# Substitutions in a minibinder against glycine--tRNA ligase subunit beta

The target was glycine--tRNA ligase subunit beta from Pseudomonadota, possibly just one domain of it.

Target sequence: MSQLLIEIFSEEIPARMQQGGARDLERIASDAFKKAGLTWDSLTTYGGPRRLTLVVEGLPTATPDLNEELKGPKTSAPAQALEGFLRKTGLTQDQLVERDGIYYAQVS

Starting binder: SANKPGNRFRVRIRLAKKQRRILAPVLKDVLGLSPEQRRELAESDASEVVFFFSRAQIERPDKAAGLAILAKAQQ

Here is the predicted structure of the unmutated complex.
Amino acid sequence: MSQLLIEIFSEEIPARMQQGGARDLERIASDAFKKAGLTWDSLTTYGGPRRLTLVVEGLPTATPDLNEELKGPKTSAPAQALEGFLRKTGLTQDQLVERDGIYYAQVS
Amino acid sequence: SANKPGNRFRVRIRLAKKQRRILAPVLKDVLGLSPEQRRELAESDASEVVFFFSRAQIERPDKAAGLAILAKAQQ
């Protein structure tokens, strides 16, 4: 389970605006996560005199391979090898990255 | 230090390293990060990432609405 914490420090926030600022941050963050297709277990904001805080629990962990690329065939390989790789990854050739004569599929 | 009086804004972000590539583009939308800040967030080994913004940077039309809240609160 992973937590996101964002703290936004600023000059003094008037007391009457602290909850409104926190609610706006909540709306903006939830809209951005929904647009990205992400789910969460809880999303909480806090408003204080010099900070707004966002805490999100249950965001997807990158448990398969946030920073990995799947190594594909060489660019010189027979078309059958490329076709198999595309079927396995669910991608089209235009979605692959070519580097050093090798196709890679990025895992986002 | 980042505690000077004035219209400076300091944003502190903590998230697991494994989540950074997925969340960096989303947090760019929440916070209005530059391309360089988005890359630093995605690739840093630090347990937290800290960015600084001026009031003018927050008030630009291309900034994400998350920081615009603070500009309104400061009026």

All structures and binding effects here are computed predictions, not experimental measurements.

## Mutant 1

R12M+R14L+L70I was predicted to perform on par with the starting binder, the initial baseline. On the binder's first strand, M12 gave up a salt bridge to target E7, but positions 12 and 14 kept their backbone hydrogen bonds to target E7 and L5. Strand pairing uses main-chain atoms, which may explain the tolerance. In the binder's fourth helix, I70 reached fewer target residues than leucine had.

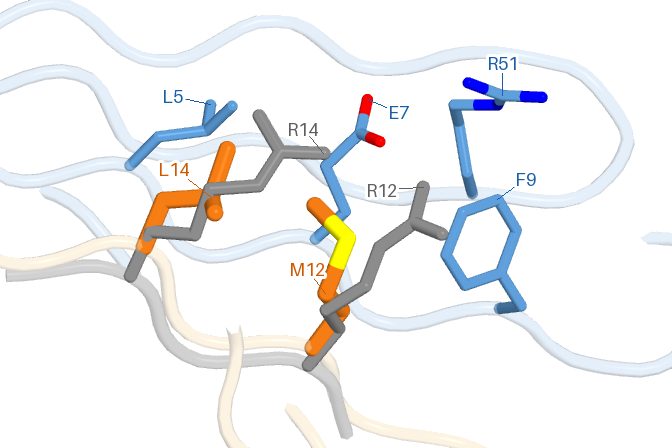
R12M and R14L near target L5, E7 and F9, with old side chains gray, new ones orange and target residues blue. Dashes in these pictures mark polar contacts in a single prediction; a bond that most other predictions lack is treated as absent in the text.

## Mutant 2

The P5L+R12Q+K17P+L23F mutant was expected to keep its affinity. Binder positions 5 and 17 had no lasting target contact before or after. Q12 dropped the salt bridge to target E7, again suggesting it was dispensable. In the binder's first helix, F23 added target F33 and L38 to the existing L59 contact, without a net benefit.

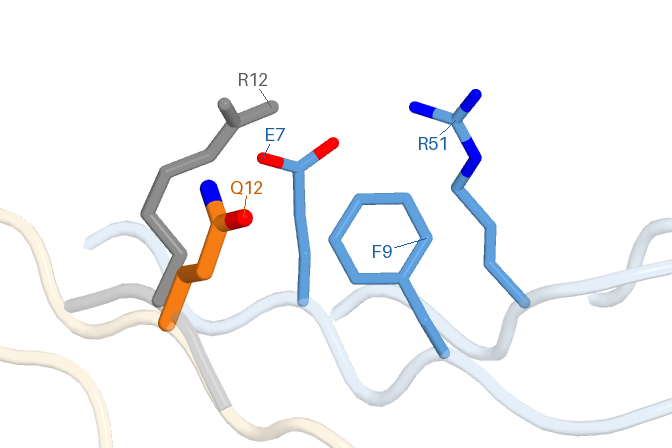
R12Q beside target E7, F9 and R51.

## Mutant 3

Per the model, R8G+L15Y+L70W probably impaired recognition of the target. Binder L70 had nestled among target I8, S10, I13 and L52, whereas tryptophan reached only S10, with a hydrogen bond, and may have been too bulky for this mostly nonpolar site. The binder's loop residue Y15 only grazed target Q3 and L4, where leucine had rested against L4. G8 removed a marginal contact.

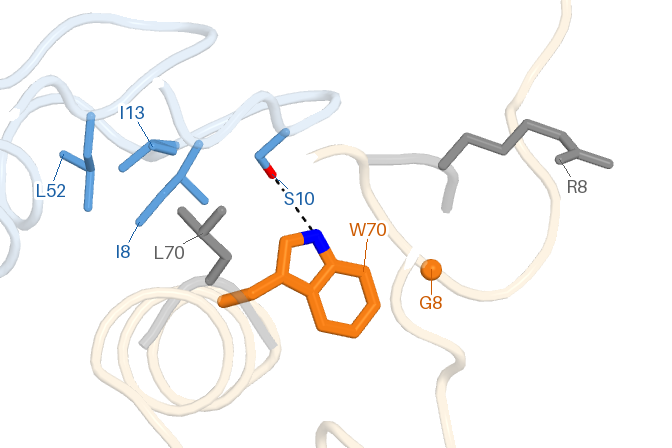
L70W and R8G, with target I8, S10, I13 and L52.

## Mutant 4

Modeling suggested that, upon L15Y+A16P+L70R, the binder lost affinity. Its pose shifted, with Y15 now meeting target Q3, L4, L59 and P60, and P16 touching target S2. Binder R70, however, held none of leucine's contacts. A charged side chain plausibly suited that greasy site poorly, although both mutants containing L15Y fell behind, so the tyrosine may have shared the blame.

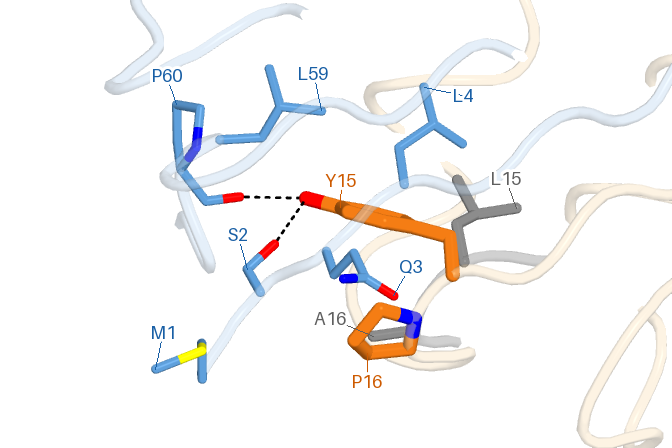
L15Y and A16P near target S2, Q3, L4, L59 and P60.

## Mutant 5

Against the target, R12G+R14Y+I22W+K72I was predicted to match the baseline. Even glycine at binder position 12 preserved the strand pairing, as did Y14. In the first helix, W22 spread over target L38 and P60 through T63 and hydrogen-bonded to the T61 backbone, while binder I72, like the lysine, only brushed target M17. Extra contact area brought no overall gain.

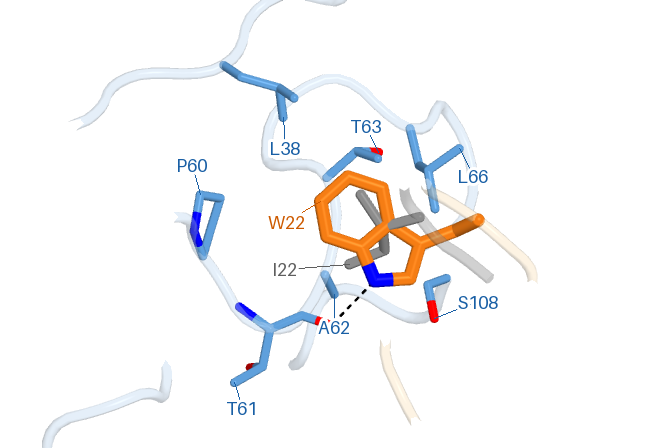
I22W with target L38 and P60 through T63.

## Mutant 6

The R8F+R10Y+L23K+I69E mutant suffered a large loss of predicted affinity. Binder I69, in the fourth helix, had lain against target G21 and D24, and glutamate replaced that packing with a likely repulsion from D24. Binder K23 placed a charge beside target L38 and L59, possibly another cost despite its hydrogen bond to the P60 backbone. Binder F8 remained peripheral, and Y10 stayed paired with target F9.

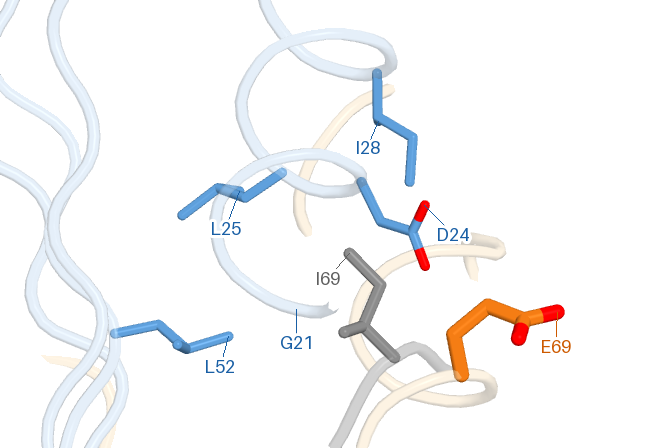
I69E near target G21, D24, L25 and I28.

## Mutant 7

Per the model, F9Y+L23I+V26I probably enhanced recognition, and all three substitutions were carried into the new baseline. In the binder's first helix, I26 kept valine's contacts with target A32 and F33 and added A36 and L38, so one extra carbon may have filled this hydrophobic patch better. Binder Y9 and I23 kept their partners, target S10 and L59, and binder R8 gained a salt bridge to target E11. No single substitution could be credited.

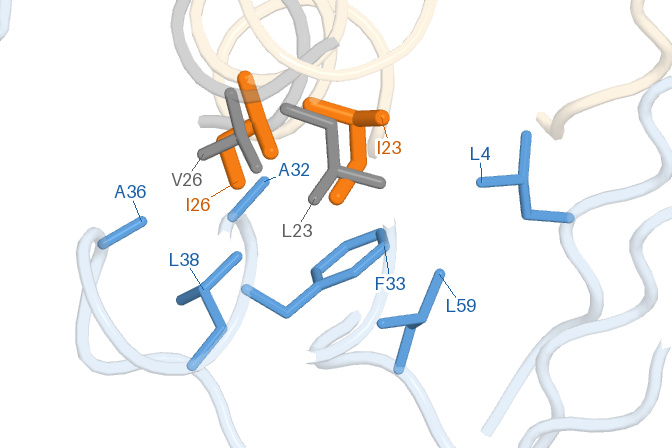
V26I and L23I among target A32, F33, A36, L38 and L59.

## Mutant 8

Modeling suggested that, upon R10M+R12N+L27P+I69L, the binder lost much of its affinity. No reliable complex emerged, leaving the new contacts unknown. Binder L27 had touched target I6 from the first helix, and proline, lacking a backbone NH, could have disrupted that helix. The substitutions on the pairing strand and at position 69 could also have contributed.

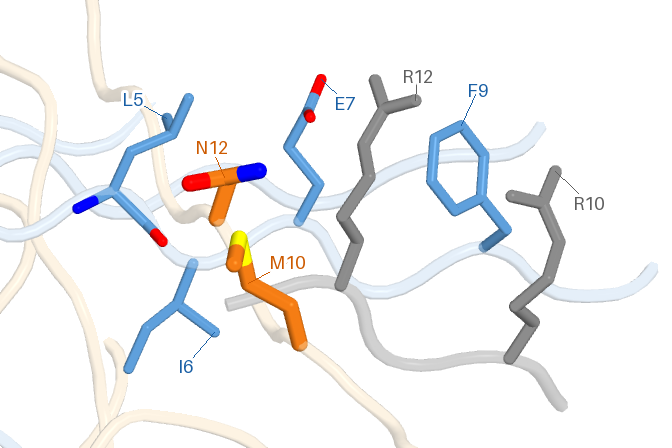
R12N and R10M near target E7 and F9, with the mutant superimposed on the baseline's pose.

## Mutant 9

Q19H+I22R+E59R+L70I was predicted to outperform the baseline and replaced it, bringing all four substitutions forward. In the binder's first helix, H19 kept a hydrogen bond to target S2 and leaned on L59. Binder R22 stayed against target L38 and hydrogen-bonded to the G37 backbone, a natural partner for arginine. Binder I70 retained target I8, S10 and L52, while binder R59 stayed off the interface. Elsewhere, binder Y9 gained a hydrogen bond to target E11. The new polar contacts may have helped, but none was tested alone.

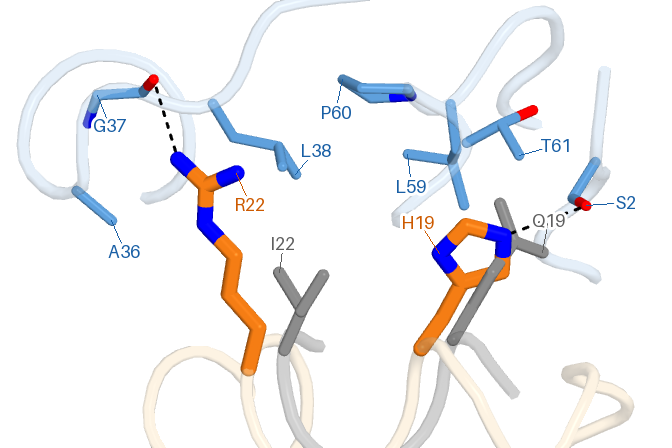
Q19H and I22R near target S2, G37, L38 and L59.

## Mutant 10

The R10Q+R14K+I69S mutant kept its predicted affinity. Binder Q10 and K14 preserved the strand pairing, though R12 lost its salt bridge to target E7. Binder I69 had covered target G21, D24, L25 and I28, while serine touched only D24. That broad packing was apparently not essential, so the earlier glutamate may have hurt more through its charge.

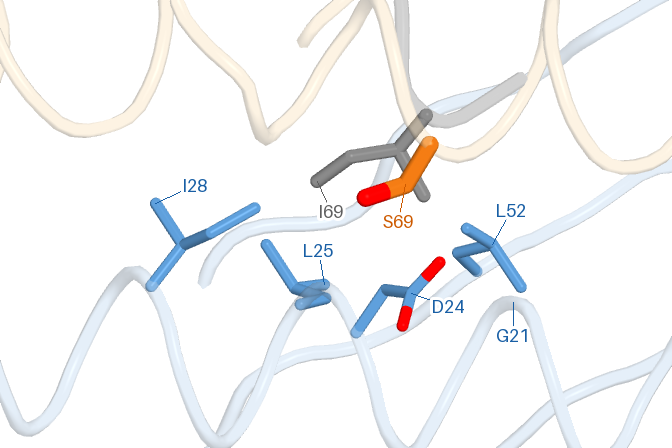
I69S facing target G21, D24, L25 and I28.

## Mutant 11

Per the model, R10W+V11R+I13L+V30L probably impaired recognition severely, and the binder could not be placed with confidence. Binder V11 and I13 had pointed from the strand toward target I8 and I6, and V30 had touched target A29. Burying arginine against I8 seemed the likeliest problem, though exchanging a strand-favoring isoleucine for leucine might have added to it.

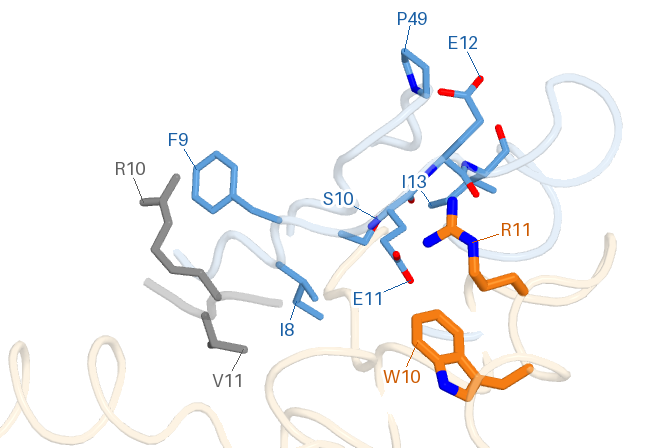
V11R and R10W near target I8, F9 and S10, with the mutant overlaid on the baseline's pose.

## Mutant 12

Modeling suggested that, upon I13Y+R22K+L31E, the binder's affinity fell sharply. The pose moved, and binder K22 lost arginine's hydrogen bond to target G37. At binder position 31 in the first helix, leucine had contacted target I6 and I8, while glutamate kept only I8 and brought a charge to a nonpolar surface, probably at a cost. Binder Y13 still met target I6, although its bulk may have encouraged the shift.

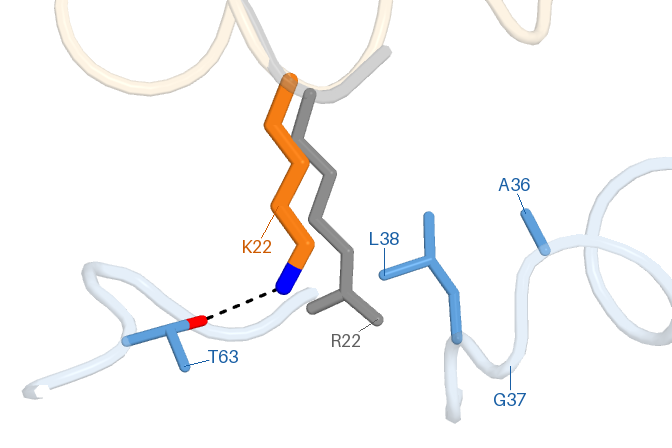
R22K beside target G37, L38 and T63.

## Mutant 13

R8S+R14L+I69V+I70L was predicted to perform about as well as the baseline. Binder S8 hydrogen-bonded to target E11, while Y9 lost its own bond there, and L14 preserved the strand pairing. Binder V69 retained only target G21, and L70 traded target I8 for I13. Leucine and isoleucine both seemed acceptable at position 70.

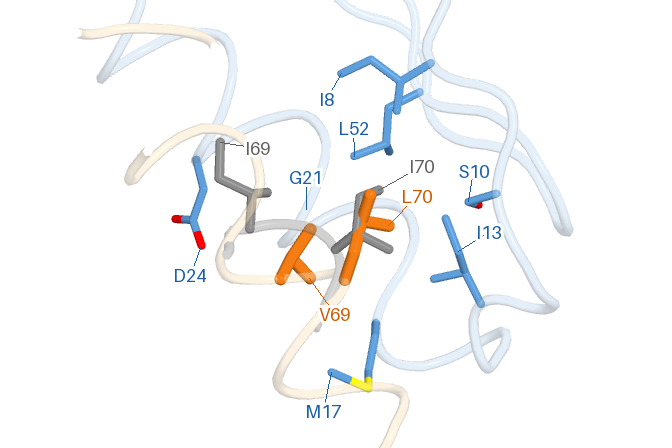
I69V and I70L with target I8, S10, I13, G21 and L52.

## Mutant 14

The R10A+I26V+L31R+Q74A mutant was expected to lose affinity heavily, and no dependable bound structure was obtained. Binder R31 put a charge where leucine had met target I6 and I8, and A74, in the fourth helix, could not make glutamine's hydrogen bonds to the backbone of target E11 and E12. Both seemed likelier causes than V26, which the starting binder had accommodated. The effect of A10 could not be separated.

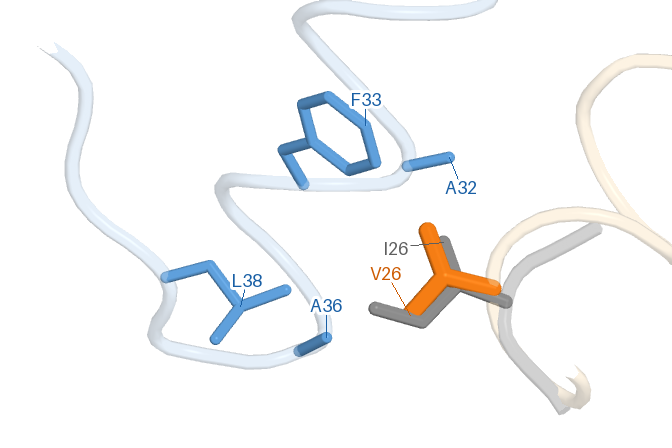
I26V near target A32, F33, A36 and L38.

## Mutant 15

Per the model, R10W+R14A+R55I probably weakened recognition. Binder W10 and A14 kept their backbone hydrogen bonds and contacts with target F9 and L5. The clearest change was in the binder's third helix, where I55 lost arginine's salt bridge to target E11. That charge pair may have mattered, though the two strand substitutions also removed positive charge.

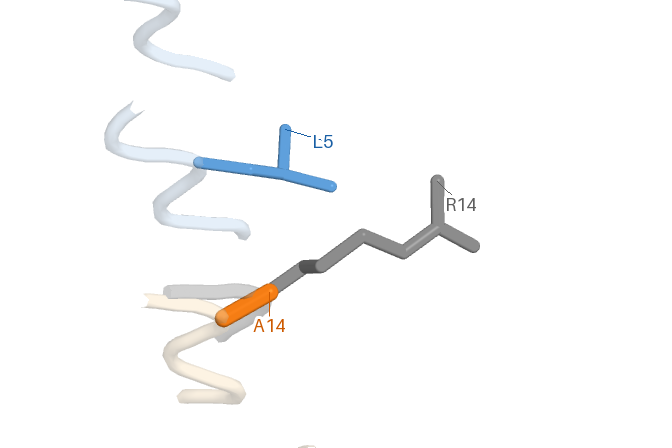
R14A next to target L5.

## Mutant 16

Modeling suggested that, upon I26L+V30F+I70A, the binder lost affinity. Binder F30 expanded from target A29 to I6, L25, I28 and L54 as well, but L26 let go of target A32, and L31 of target I8. Binder A70 scarcely reached target I8, S10 and L52. An underfilled site at 70, or crowding by the new ring, could have outweighed the added contacts.

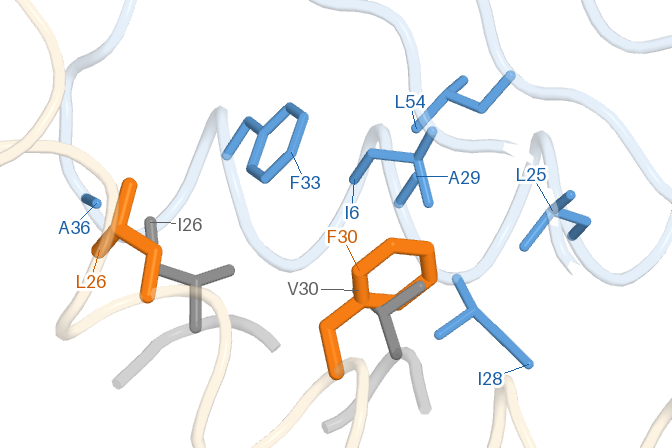
V30F and I26L among target I6, L25, I28, A29, F33 and A36.

## Mutant 17

V11L+L27N+A73F+Q75A was predicted to perform far worse than the baseline. Binder L11 only skimmed target I8, and polar N27 lost leucine's contact with target I6. In the fourth helix, F73 gained packing against target I13, M17 and G21, while A75 dropped a faint contact with target R16. Loosening the central hydrophobic contacts probably cost more than the phenylalanine could repay.

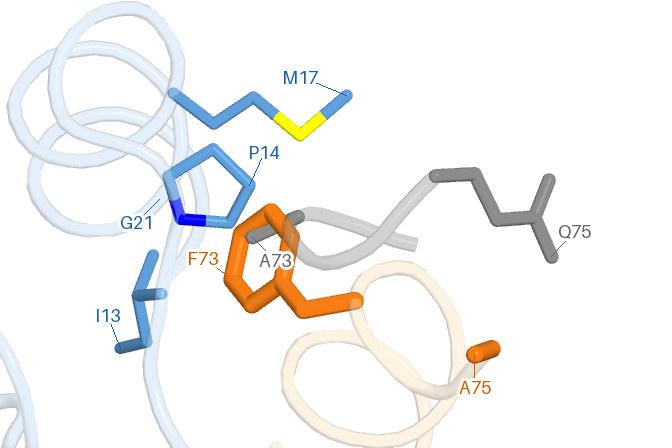
A73F and Q75A near target I13, P14, M17 and G21.

## Mutant 18

The R14N+I69L+Q74H mutant lost predicted affinity. Binder N14 and H74 preserved the hydrogen bonds to the target backbone, but L69 kept only target D24 and L25. Binder Y9 also left target E11, and binder K72 lost a salt bridge to target D24. Similar losses had been tolerated in mutant 13, so the contacts did not clearly explain this result.

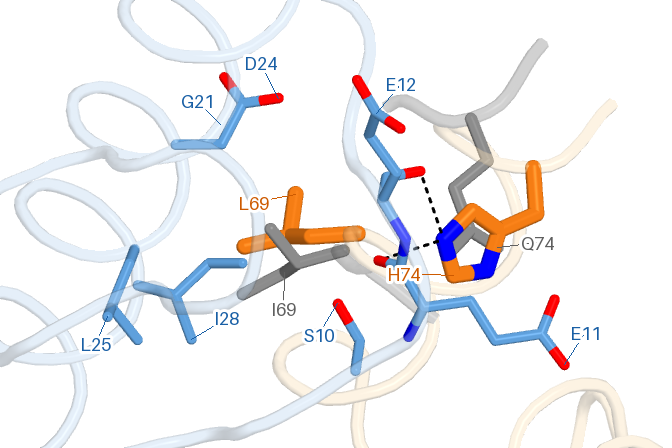
I69L and Q74H with target E11, E12, D24 and L25.

## Mutant 19

Per the model, K18Y+H19W+L31M+Q74W probably impaired recognition greatly. Binder Y18 reached target A62, and W19 met target L38, L59 and P60 but gave up the hydrogen bond to S2. Binder W74 touched target E11 without bonding to the backbone of E11 or E12. Since binder M31 kept both of leucine's contacts, the lost hydrogen bonds were the more visible explanation.

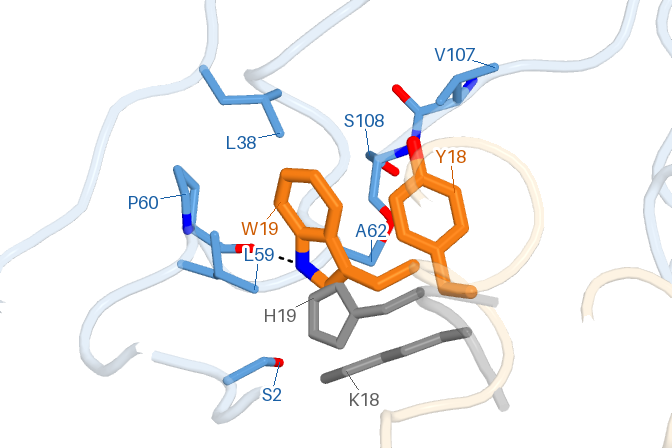
H19W and K18Y near target S2, L38, L59, P60 and A62.

## What this target wants from a binder

The best design was mutant 9, which carried F9Y+Q19H+I22R+L23I+V26I+E59R+L70I and was predicted to bind far better than the starting binder.

Final binder: SANKPGNRYRVRIRLAKKHRRRIAPILKDVLGLSPEQRRELAESDASEVVFFFSRAQIRRPDKAAGLAIIAKAQQ

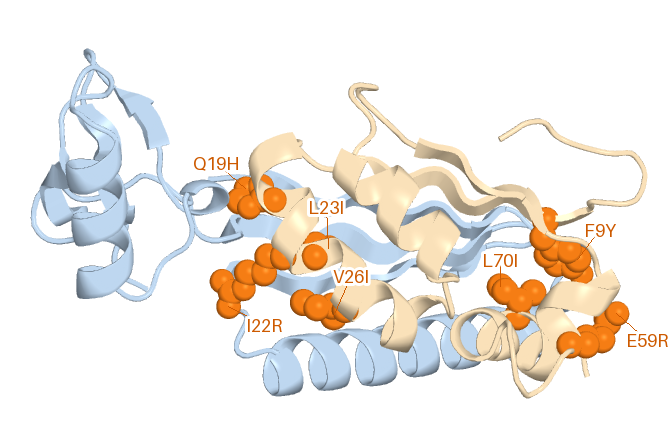
The final complex, with the target pale blue, the binder pale orange and side chains that differ from the start as orange spheres.

The predictions favored a binder strand paired through positions 10, 12 and 14 with target F9, E7 and L5. Side chains there had some freedom, especially at 12, although only glutamine replaced R10 without an accompanying loss.

They also favored aliphatic binder residues V11, I13, L27 and L31 over target I6 and I8, since every mutant that altered one fared far worse. Isoleucine at 26 suited the patch around target F33, and isoleucine or leucine at 70 suited the site by target L52. Position 69 tolerated smaller, uncharged residues.

Around that core, the preferred binder had hydrogen-bonding side chains: H19 for target S2, R22 for target G37, and Q74 for the backbone of target E11 and E12. Binder Y9 and R55 engaged target E11, and K72 paired with target D24.

The modeled results argued against charges at binder positions 11, 31 and 70, an acid facing target D24, proline or asparagine at 27, and very large or very small residues at 70. Adding aromatic bulk for extra contacts was not enough to improve a design. Because substitutions always came in groups, these preferences for individual positions remained inferences.